The target is a Fru-family PTS system IIA component from Bacillota.

Target sequence: MEISNLINKNLINLEMNVDSREEAIKVLAEMMFNDGKLKSQDDYIVDVLEREKEGTTGFGMGFAIPHGKSDAVKETCFAAGRSAKGIEWNSLDGEPVNFVILIAVPKEEAGTTHLKILSQIASNLMEDDFRDNLLQAQLEEEVINILSREMEE

Starting nanobody (VHH), numbered sequentially along the chain: QVQLVESGGGLVQAGDSLRLSCAASGLTFRLYILGWFRQAPGREREFVASINLFGRTEYGTDSVKGRFAISRDNAKNTMYLQMNSLKPEDTAVYYCAAGLFPAGVGRWQYWGQGTQVTVSS

A model of the two together, with the target as the first chain:
Amino acid sequence: MEISNLINKNLINLEMNVDSREEAIKVLAEMMFNDGKLKSQDDYIVDVLEREKEGTTGFGMGFAIPHGKSDAVKETCFAAGRSAKGIEWNSLDGEPVNFVILIAVPKEEAGTTHLKILSQIASNLMEDDFRDNLLQAQLEEEVINILSREMEE
Amino acid sequence: QVQLVESGGGLVQAGDSLRLSCAASGLTFRLYILGWFRQAPGREREFVASINLFGRTEYGTDSVKGRFAISRDNAKNTMYLQMNSLKPEDTAVYYCAAGLFPAGVGRWQYWGQGTQVTVSS
């Protein structure tokens, strides 16, 4: 799986200004829709918010990885948003979120592809340099490179 | 293959303490949210306690609050449930469970076989 094909500069917002988890998800989903990745922005957002009710996607240490299985996704992609203002996410460590990775996978691929992506991201979030590099990135291209290098063999 | 194996159950008297253990193999233990559940005869399985990757804990009902303590030892791949001031109503089969973040509510991926705790009055 070529990670560099799953995210591009149109899917990265390093100065996201939102007041809530729901706003963050909406901003990132709109970016996906505008980039042609979603059949329906509203349907995808509903599916992601329903998934949030099942348990937090706030990993901790400033990161969240919201996601949702949806027929509204055309192709697998990521969107990334960074917010200097912490976002309440009911994270595992009880701290606010500053970096959000929204993960979209078509429903027909959600079983294996979805699990592989989530497992890889969760494992990388345990590494200090992965988190620090994302939080400190100055350009969208740096985010792409970090995700591509750390998530590919 | 993933295995979760409970131990430490038994027959005790009201007011006694027990410590349950759950030994895990076949998974990267530190990445999992861990939990204890229990099921008394004729009742639904109920949540007792959980502990996440960061050591933060949750407890199911007021009846266990302050009496039970969940903990984890990542070096030993083992989770514990310390049960103090046991009451006959605590009688149940106790199950350990593990779920990989970001598992949803009610989506515990792995379960042990259970260990019987019986508290006599």

All structures and binding effects here are predicted, not measured, and may be mistaken.

## Mutant 1: Asn52His and Phe54Leu

Both changes are in the binder's CDR2. Asn52 rests against target Leu92 and hydrogen-bonds to its backbone, while Phe54 lies across target Phe59, Gly60, Met61, Leu92 and Asp93.

The substitutions are predicted to reduce affinity sharply. No reliable complex emerges, so new contacts cannot be read. Histidine may be too bulky to keep the hydrogen bond, or leucine may cover the loops less well than a flat ring. The starting sequence remains the working design.

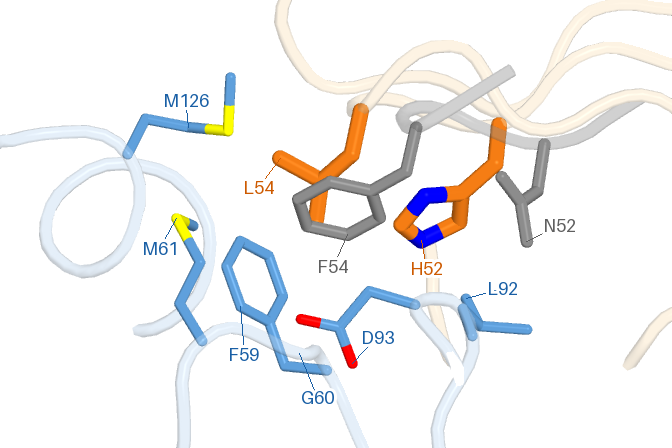
Phe54Leu and Asn52His near target Phe59, Met61, Leu92 and Asp93, with old side chains gray, new ones orange and target residues blue. In every panel, a dashed line is a polar contact in that particular model; the text counts only contacts that most of the models share.

## Mutant 2: Leu31Phe and Phe54Leu

In CDR1, Leu31 touches Met126 on a target helix. Its change is paired with the same replacement of Phe54, the ring over the target's loops.

When these are applied, contact with the target should weaken greatly. The binding pose is again uncertain, and neither change is kept. Suspicion falls on Phe54Leu, common to both mutants, although Phe31 could also crowd the helix.

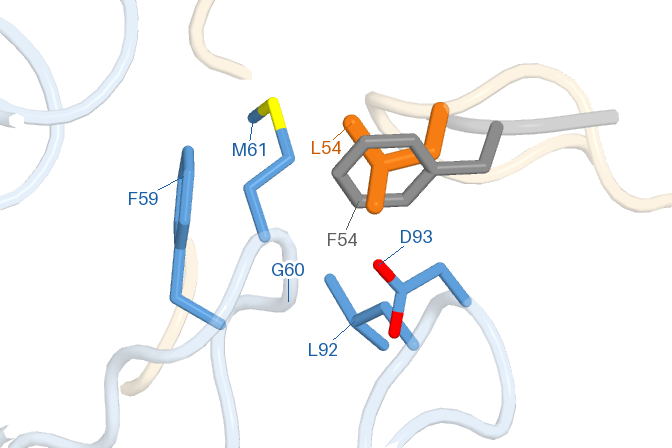
Phe54Leu beside target Phe59, Gly60, Met61, Leu92 and Asp93.

## Mutant 3: Asn52Asp and Phe101Leu

Asn52 supplies the hydrogen bond to target Leu92. In CDR3, Phe101 nestles among target Thr57, Gly58, Phe59, Ile65 and Leu92.

The predicted verdict is a large loss, with no dependable pose, and the pair is dropped. Aspartate's side chain cannot donate a hydrogen bond as asparagine's does, and it brings negative charge near target Asp93. That is a plausible cause, but the smaller side chain at 101 may contribute.

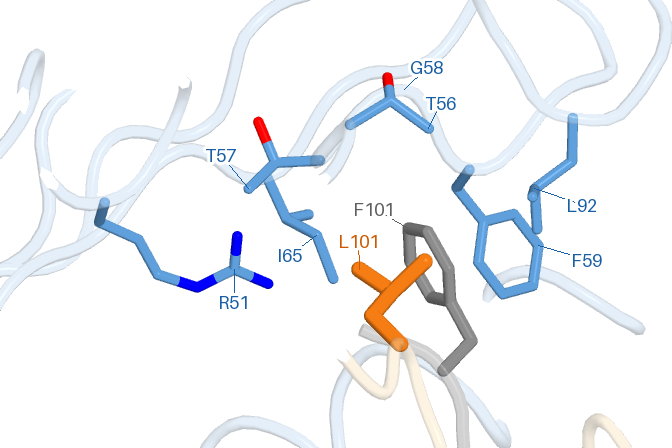
Phe101Leu among target Thr57, Gly58, Phe59, Ile65 and Leu92.

## Mutant 4: Ile33Phe and Leu100Val

Ile33 in CDR1 only grazes target Leu92, and Leu100 in CDR3 only grazes target Ser119.

Put simply, this binder is expected to stick about as tightly as before. Phe33 settles against target Leu92, while the shorter Val100 makes no lasting contact. The effects may both be small, or may cancel. The working design is unchanged.

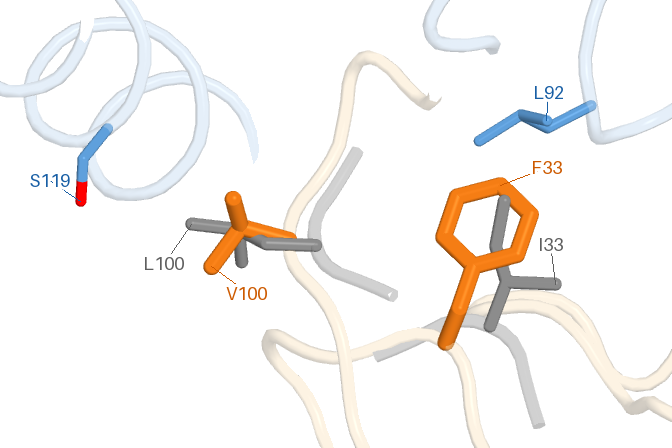
Ile33Phe and Leu100Val with target Leu92 and Ser119.

## Mutant 5: Phe101Tyr and Ala103Tyr

Within CDR3, Phe101 occupies the site around target Phe59 and Ile65, and Ala103 brushes target Arg51.

These substitutions reduce predicted affinity and are not kept. Tyr101 hydrogen-bonds to the backbone of target Thr57 and Phe59 and retains most of the packing, while Tyr103 reaches target Leu115 and Leu118. The added contacts do not explain the loss. Burying a hydroxyl, or fitting a large ring at 103, may cost more than it returns.

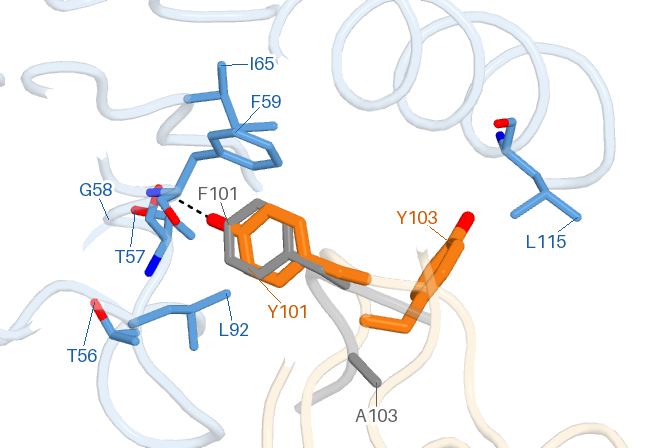
Phe101Tyr and Ala103Tyr with target Thr57, Phe59, Ile65, Leu92 and Leu115.

## Mutant 6: Pro102Asp and Arg107Asp

In CDR3, Pro102 sits against target Ile65, His67 and Leu118, and its backbone hydrogen-bonds to target Arg51. Arg107 hardly reaches target Glu54.

With both applied, modelled binding should persist essentially unchanged. Asp102 forms a salt bridge with target Arg51 and a hydrogen bond with His67, while Asp107 has no stable partner. Binder Phe101 picks up target Ala122 but leaves Thr57 and Gly58. Polar gains seem to offset lost packing, and the working design stays.

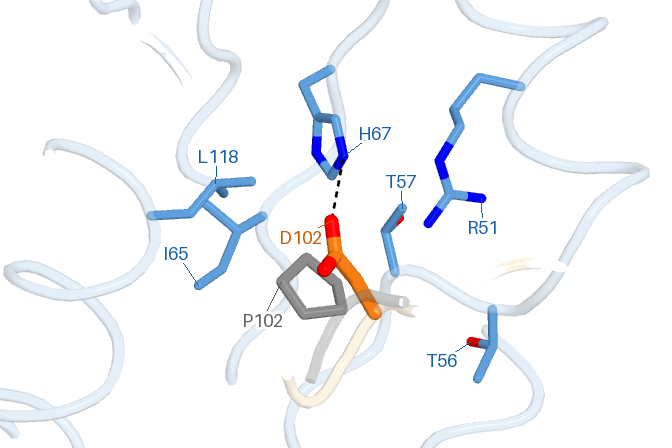
Pro102Asp near target Arg51, Ile65, His67 and Leu118.

## Mutant 7: Phe54Tyr and Phe101Leu

Both binder rings touch target Phe59 and Leu92, with Phe54 also covering Gly60, Met61 and Asp93, and Phe101 reaching Thr57, Gly58 and Ile65.

The computed verdict is a gain, and this becomes the working design. Tyr54 keeps most of the ring's packing and hydrogen-bonds to the backbone of target Phe59. Leu101 touches target Thr57, Ile65 and Leu92, and its backbone bonds to Arg51. Elsewhere, binder Ile33 meets target Leu92, binder Arg56 bonds to the target's Asp93 backbone, and binder Leu100 reaches target Leu118, though binder Pro102 leaves target His67 and Leu118.

The tyrosine hydroxyl is an appealing explanation, but it is not isolated. Since Leu101 is tolerated here, Asn52Asp looks the likelier problem in mutant 3.

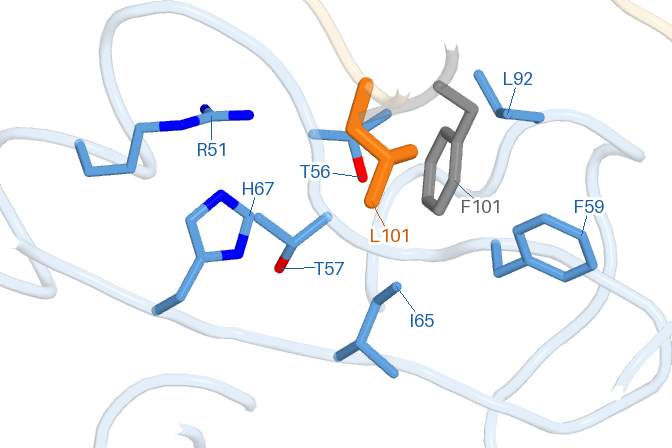
Phe101Leu among target Arg51, Thr57, Phe59, Ile65 and Leu92.

## Mutant 8: Leu53Phe and Tyr54Ile

In CDR2, Leu53 touches target Phe59 and Met126. Tyr54 bonds to the target's Phe59 backbone and covers Gly60, Met61, Leu92 and Asp93.

In short, the pair is predicted to make the binder hold far less tightly, and it is discarded. Phe53 adds target Leu92 to its contacts, but Ile54 keeps only Asp93, and binder Asn52 stops packing against target Leu92. Together with the Leu54 mutants, this suggests that a branched aliphatic side chain cannot replace the ring at 54.

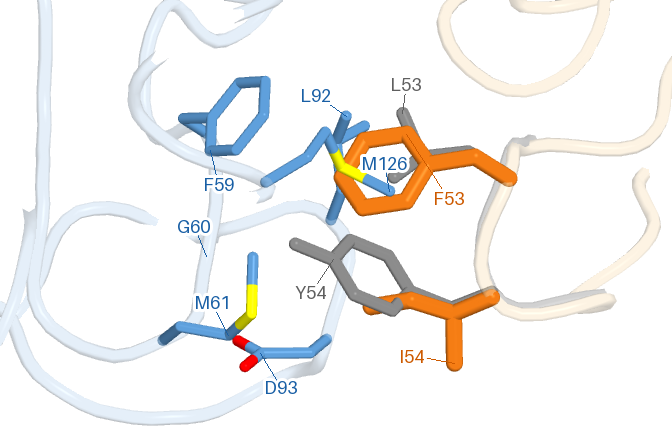
Tyr54Ile and Leu53Phe with target Phe59, Met61, Leu92, Asp93 and Met126.

## Mutant 9: Tyr32Leu and Ile33Pro

In CDR1, Tyr32 makes only glancing contact with target Ser119, and Ile33 leans on target Leu92.

The substitutions greatly lower predicted affinity, leave no trustworthy pose, and are dropped. Such modest contacts hardly account for this. Proline removes a backbone hydrogen-bond donor and may distort the end of CDR1, and Tyr32 may help support the binder's own loops.

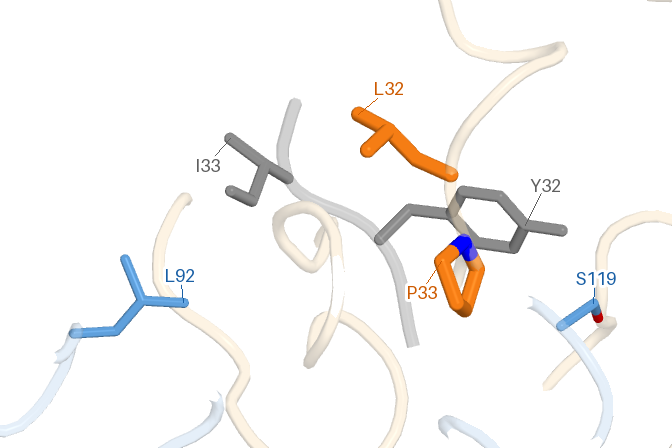
Tyr32Leu and Ile33Pro with target Ser119 and Leu92.

## Mutant 10: Leu31Ile and Gln109Asp

Leu31 in CDR1 now lies against target Ser123 and Met126, and Gln109 in CDR3 against target Leu115.

Once these are applied, contact with the target is expected to strengthen, and both enter the working design. Ile31 touches target Ala122 and Met126. Asp109 stays on target Leu115, where binder Tyr110 joins it, while binder Asn52 loses its packing against target Leu92. Isoleucine may fit the helix surface better, or the shorter Asp109 may make room for Tyr110. Their shares cannot be separated.

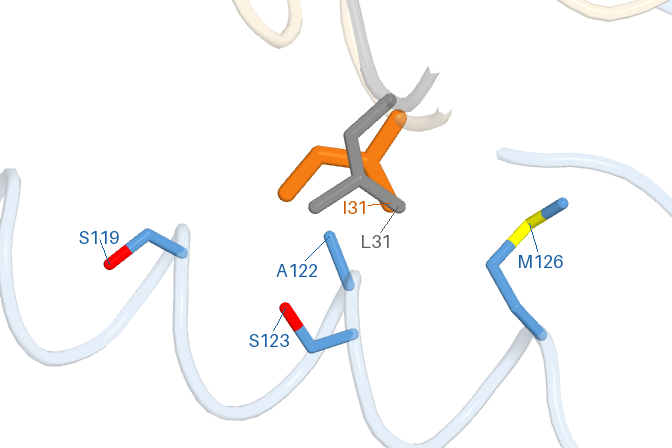
Leu31Ile beside target Ser119, Ala122, Ser123 and Met126.

## Mutant 11: Arg56Met and Arg107Trp

Arg56 in CDR2 lies along target Asp93 and bonds to its backbone. Arg107 in CDR3 now forms a salt bridge with target Glu54 and also presses against the like-charged Arg51.

The prediction is a loss, so both arginines stay. Met56 still touches target Asp93 but lacks the hydrogen bond. Trp107 contacts target Arg51 and Lys69 and hydrogen-bonds to Glu54. Removing positive charge beside acidic residues probably outweighs the new packing. Losing Arg107 was tolerated in mutant 6, but it was scarcely engaged in that design.

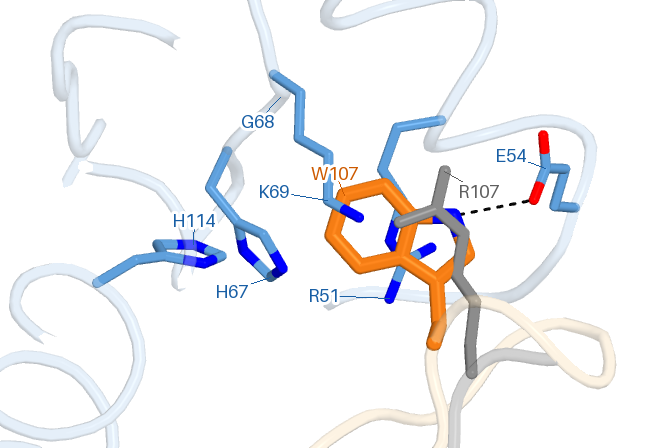
Arg107Trp near target Arg51, Glu54, His67 and Lys69.

## Mutant 12: Leu101Phe and Gly104Asn

In CDR3, Leu101 touches target Thr57, Ile65 and Leu92, with a backbone bond to Arg51. Gly104 skims target Glu54.

Simply put, the modelled binder holds on much as before, and the working design stands. Phe101 keeps the backbone bond and trades target Leu92 for Phe59 and His67. Asn104 remains marginal, and binder Arg107 loses its packing against target Arg51 and Glu54. Any benefit from the ring may be offset by replacing a flexible glycine.

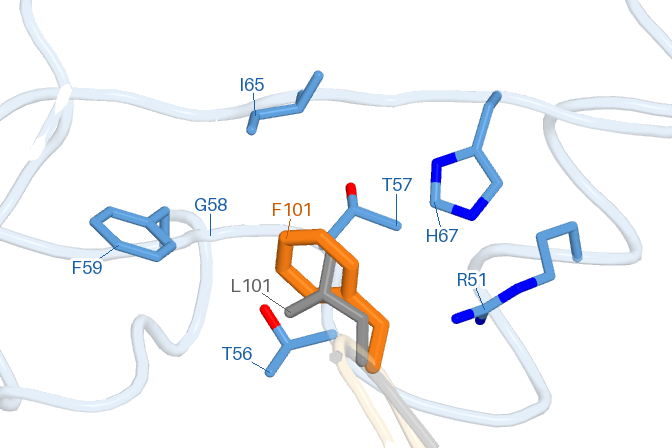
Leu101Phe among target Arg51, Thr57, Phe59, Ile65 and His67.

## Mutant 13: Ile33Val and Tyr110Leu

Binder Ile33 contacts target Leu92, and Tyr110 in CDR3 contacts target Leu115.

The substitutions are about neutral for predicted affinity and are not carried forward. Val33 still reaches target Leu92, whereas Leu110 has no persistent contact. Position 33 seems to accept hydrophobic side chains of different sizes, and the Tyr110 contact appears dispensable, which weakens it as an explanation for mutant 10.

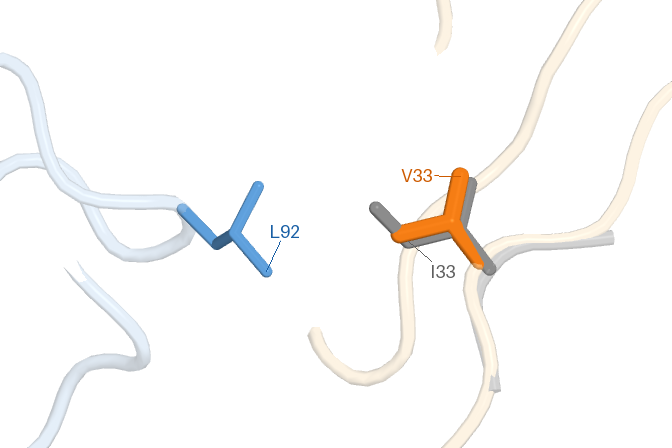
Ile33Val next to target Leu92.

## Mutant 14: Thr28Asp and Leu101Phe

Thr28 in CDR1 has no regular partner on the target. Leu101 again starts against target Thr57, Ile65 and Leu92, bonded through its backbone to Arg51.

With these changes, predicted binding should strengthen, and the mutant becomes the working design. Asp28 hydrogen-bonds to target Ser123, Phe101 makes the same contacts as in mutant 12, and binder Leu53 gains target Leu92. Because Leu101Phe brought no net gain there, Asp28 may be the difference, its carboxylate suiting a serine hydroxyl. Alternatively, Asn104 may have masked a benefit of the ring.

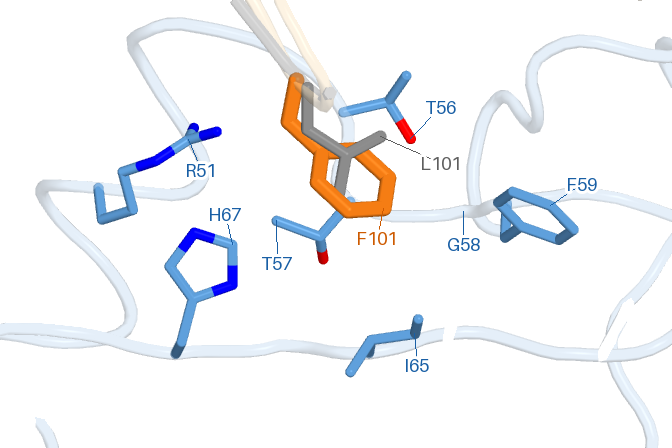
Leu101Phe with target Arg51, Thr57, Phe59, Ile65 and His67.

## Mutant 15: Leu100Met and Phe101Tyr

Binder Leu100 now rests on target Leu115, Leu118 and Ser119. Phe101 contacts target Thr57, Phe59, Ile65 and His67, and its backbone bonds to Arg51.

The computed verdict is a large loss, and neither change is kept. Met100 preserves leucine's contacts, but Tyr101 touches only target Thr56 and Thr57, bonding to the Thr57 backbone and giving up the Arg51 bond. Binder Asp109 also leaves target Leu115. Both mutants with Tyr101 lose ground, which suggests that its hydroxyl is poorly accommodated, although it is never tested alone.

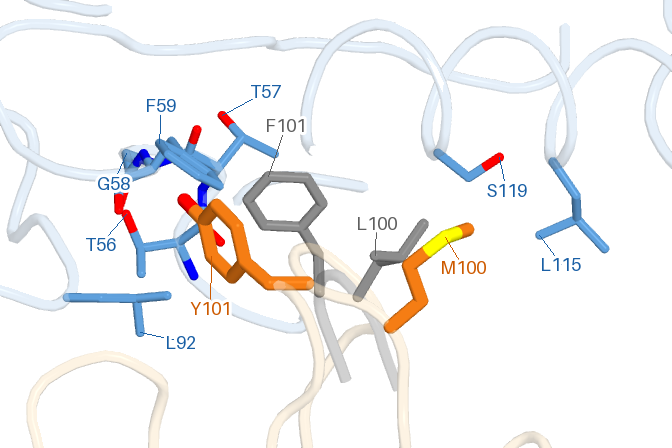
Phe101Tyr and Leu100Met with target Thr56, Thr57, Phe59, Leu115 and Ser119.

## What the target wants from a binder

Mutant 14 is the best design overall, with a confidently modelled interface and much stronger predicted binding than the start. It carries Thr28Asp, Leu31Ile, Phe54Tyr and Gln109Asp, with position 101 back at phenylalanine.

Final sequence: QVQLVESGGGLVQAGDSLRLSCAASGLDFRIYILGWFRQAPGREREFVASINLYGRTEYGTDSVKGRFAISRDNAKNTMYLQMNSLKPEDTAVYYCAAGLFPAGVGRWDYWGQGTQVTVSS

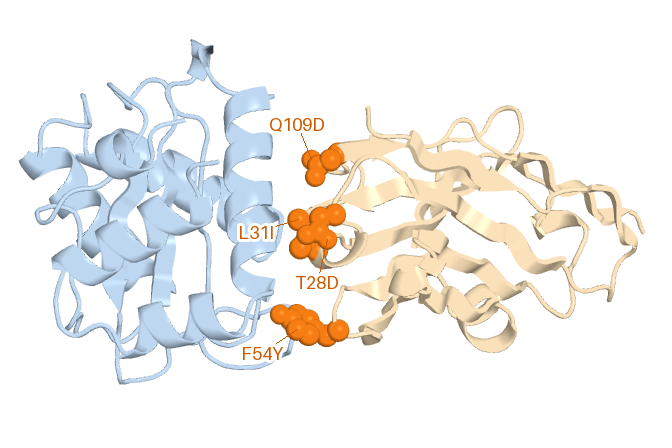
The final complex, with the target pale blue, the binder pale orange and the side chains that differ from the start as orange spheres.

On the target's loops around Phe59, Leu92 and Asp93, the predictions favor an aromatic ring at binder position 54, with tyrosine able to bond to the backbone. Binder Asn52 and Arg56 add hydrogen bonds, and Leu53 and Ile33 add nonpolar packing. The site around target Thr57 and Ile65 suits phenylalanine or leucine at binder position 101.

Along the target's helical surface from Leu115 to Met126, the favored design places hydrophobic Ile31 and Leu100, with Asp109 and Tyr110 beside them. Polar partners line the edges: binder Asp28 with target Ser123, binder Arg30 with target Glu127, and binder Arg107 with target Glu54.

The predictions argue against leucine or isoleucine at 54, histidine or aspartate at 52, tyrosine at 101, proline at 33, and replacing Arg56 and Arg107 together. All of these come from paired changes, so the warnings that recur, at 52, 54 and 101, are the firmest.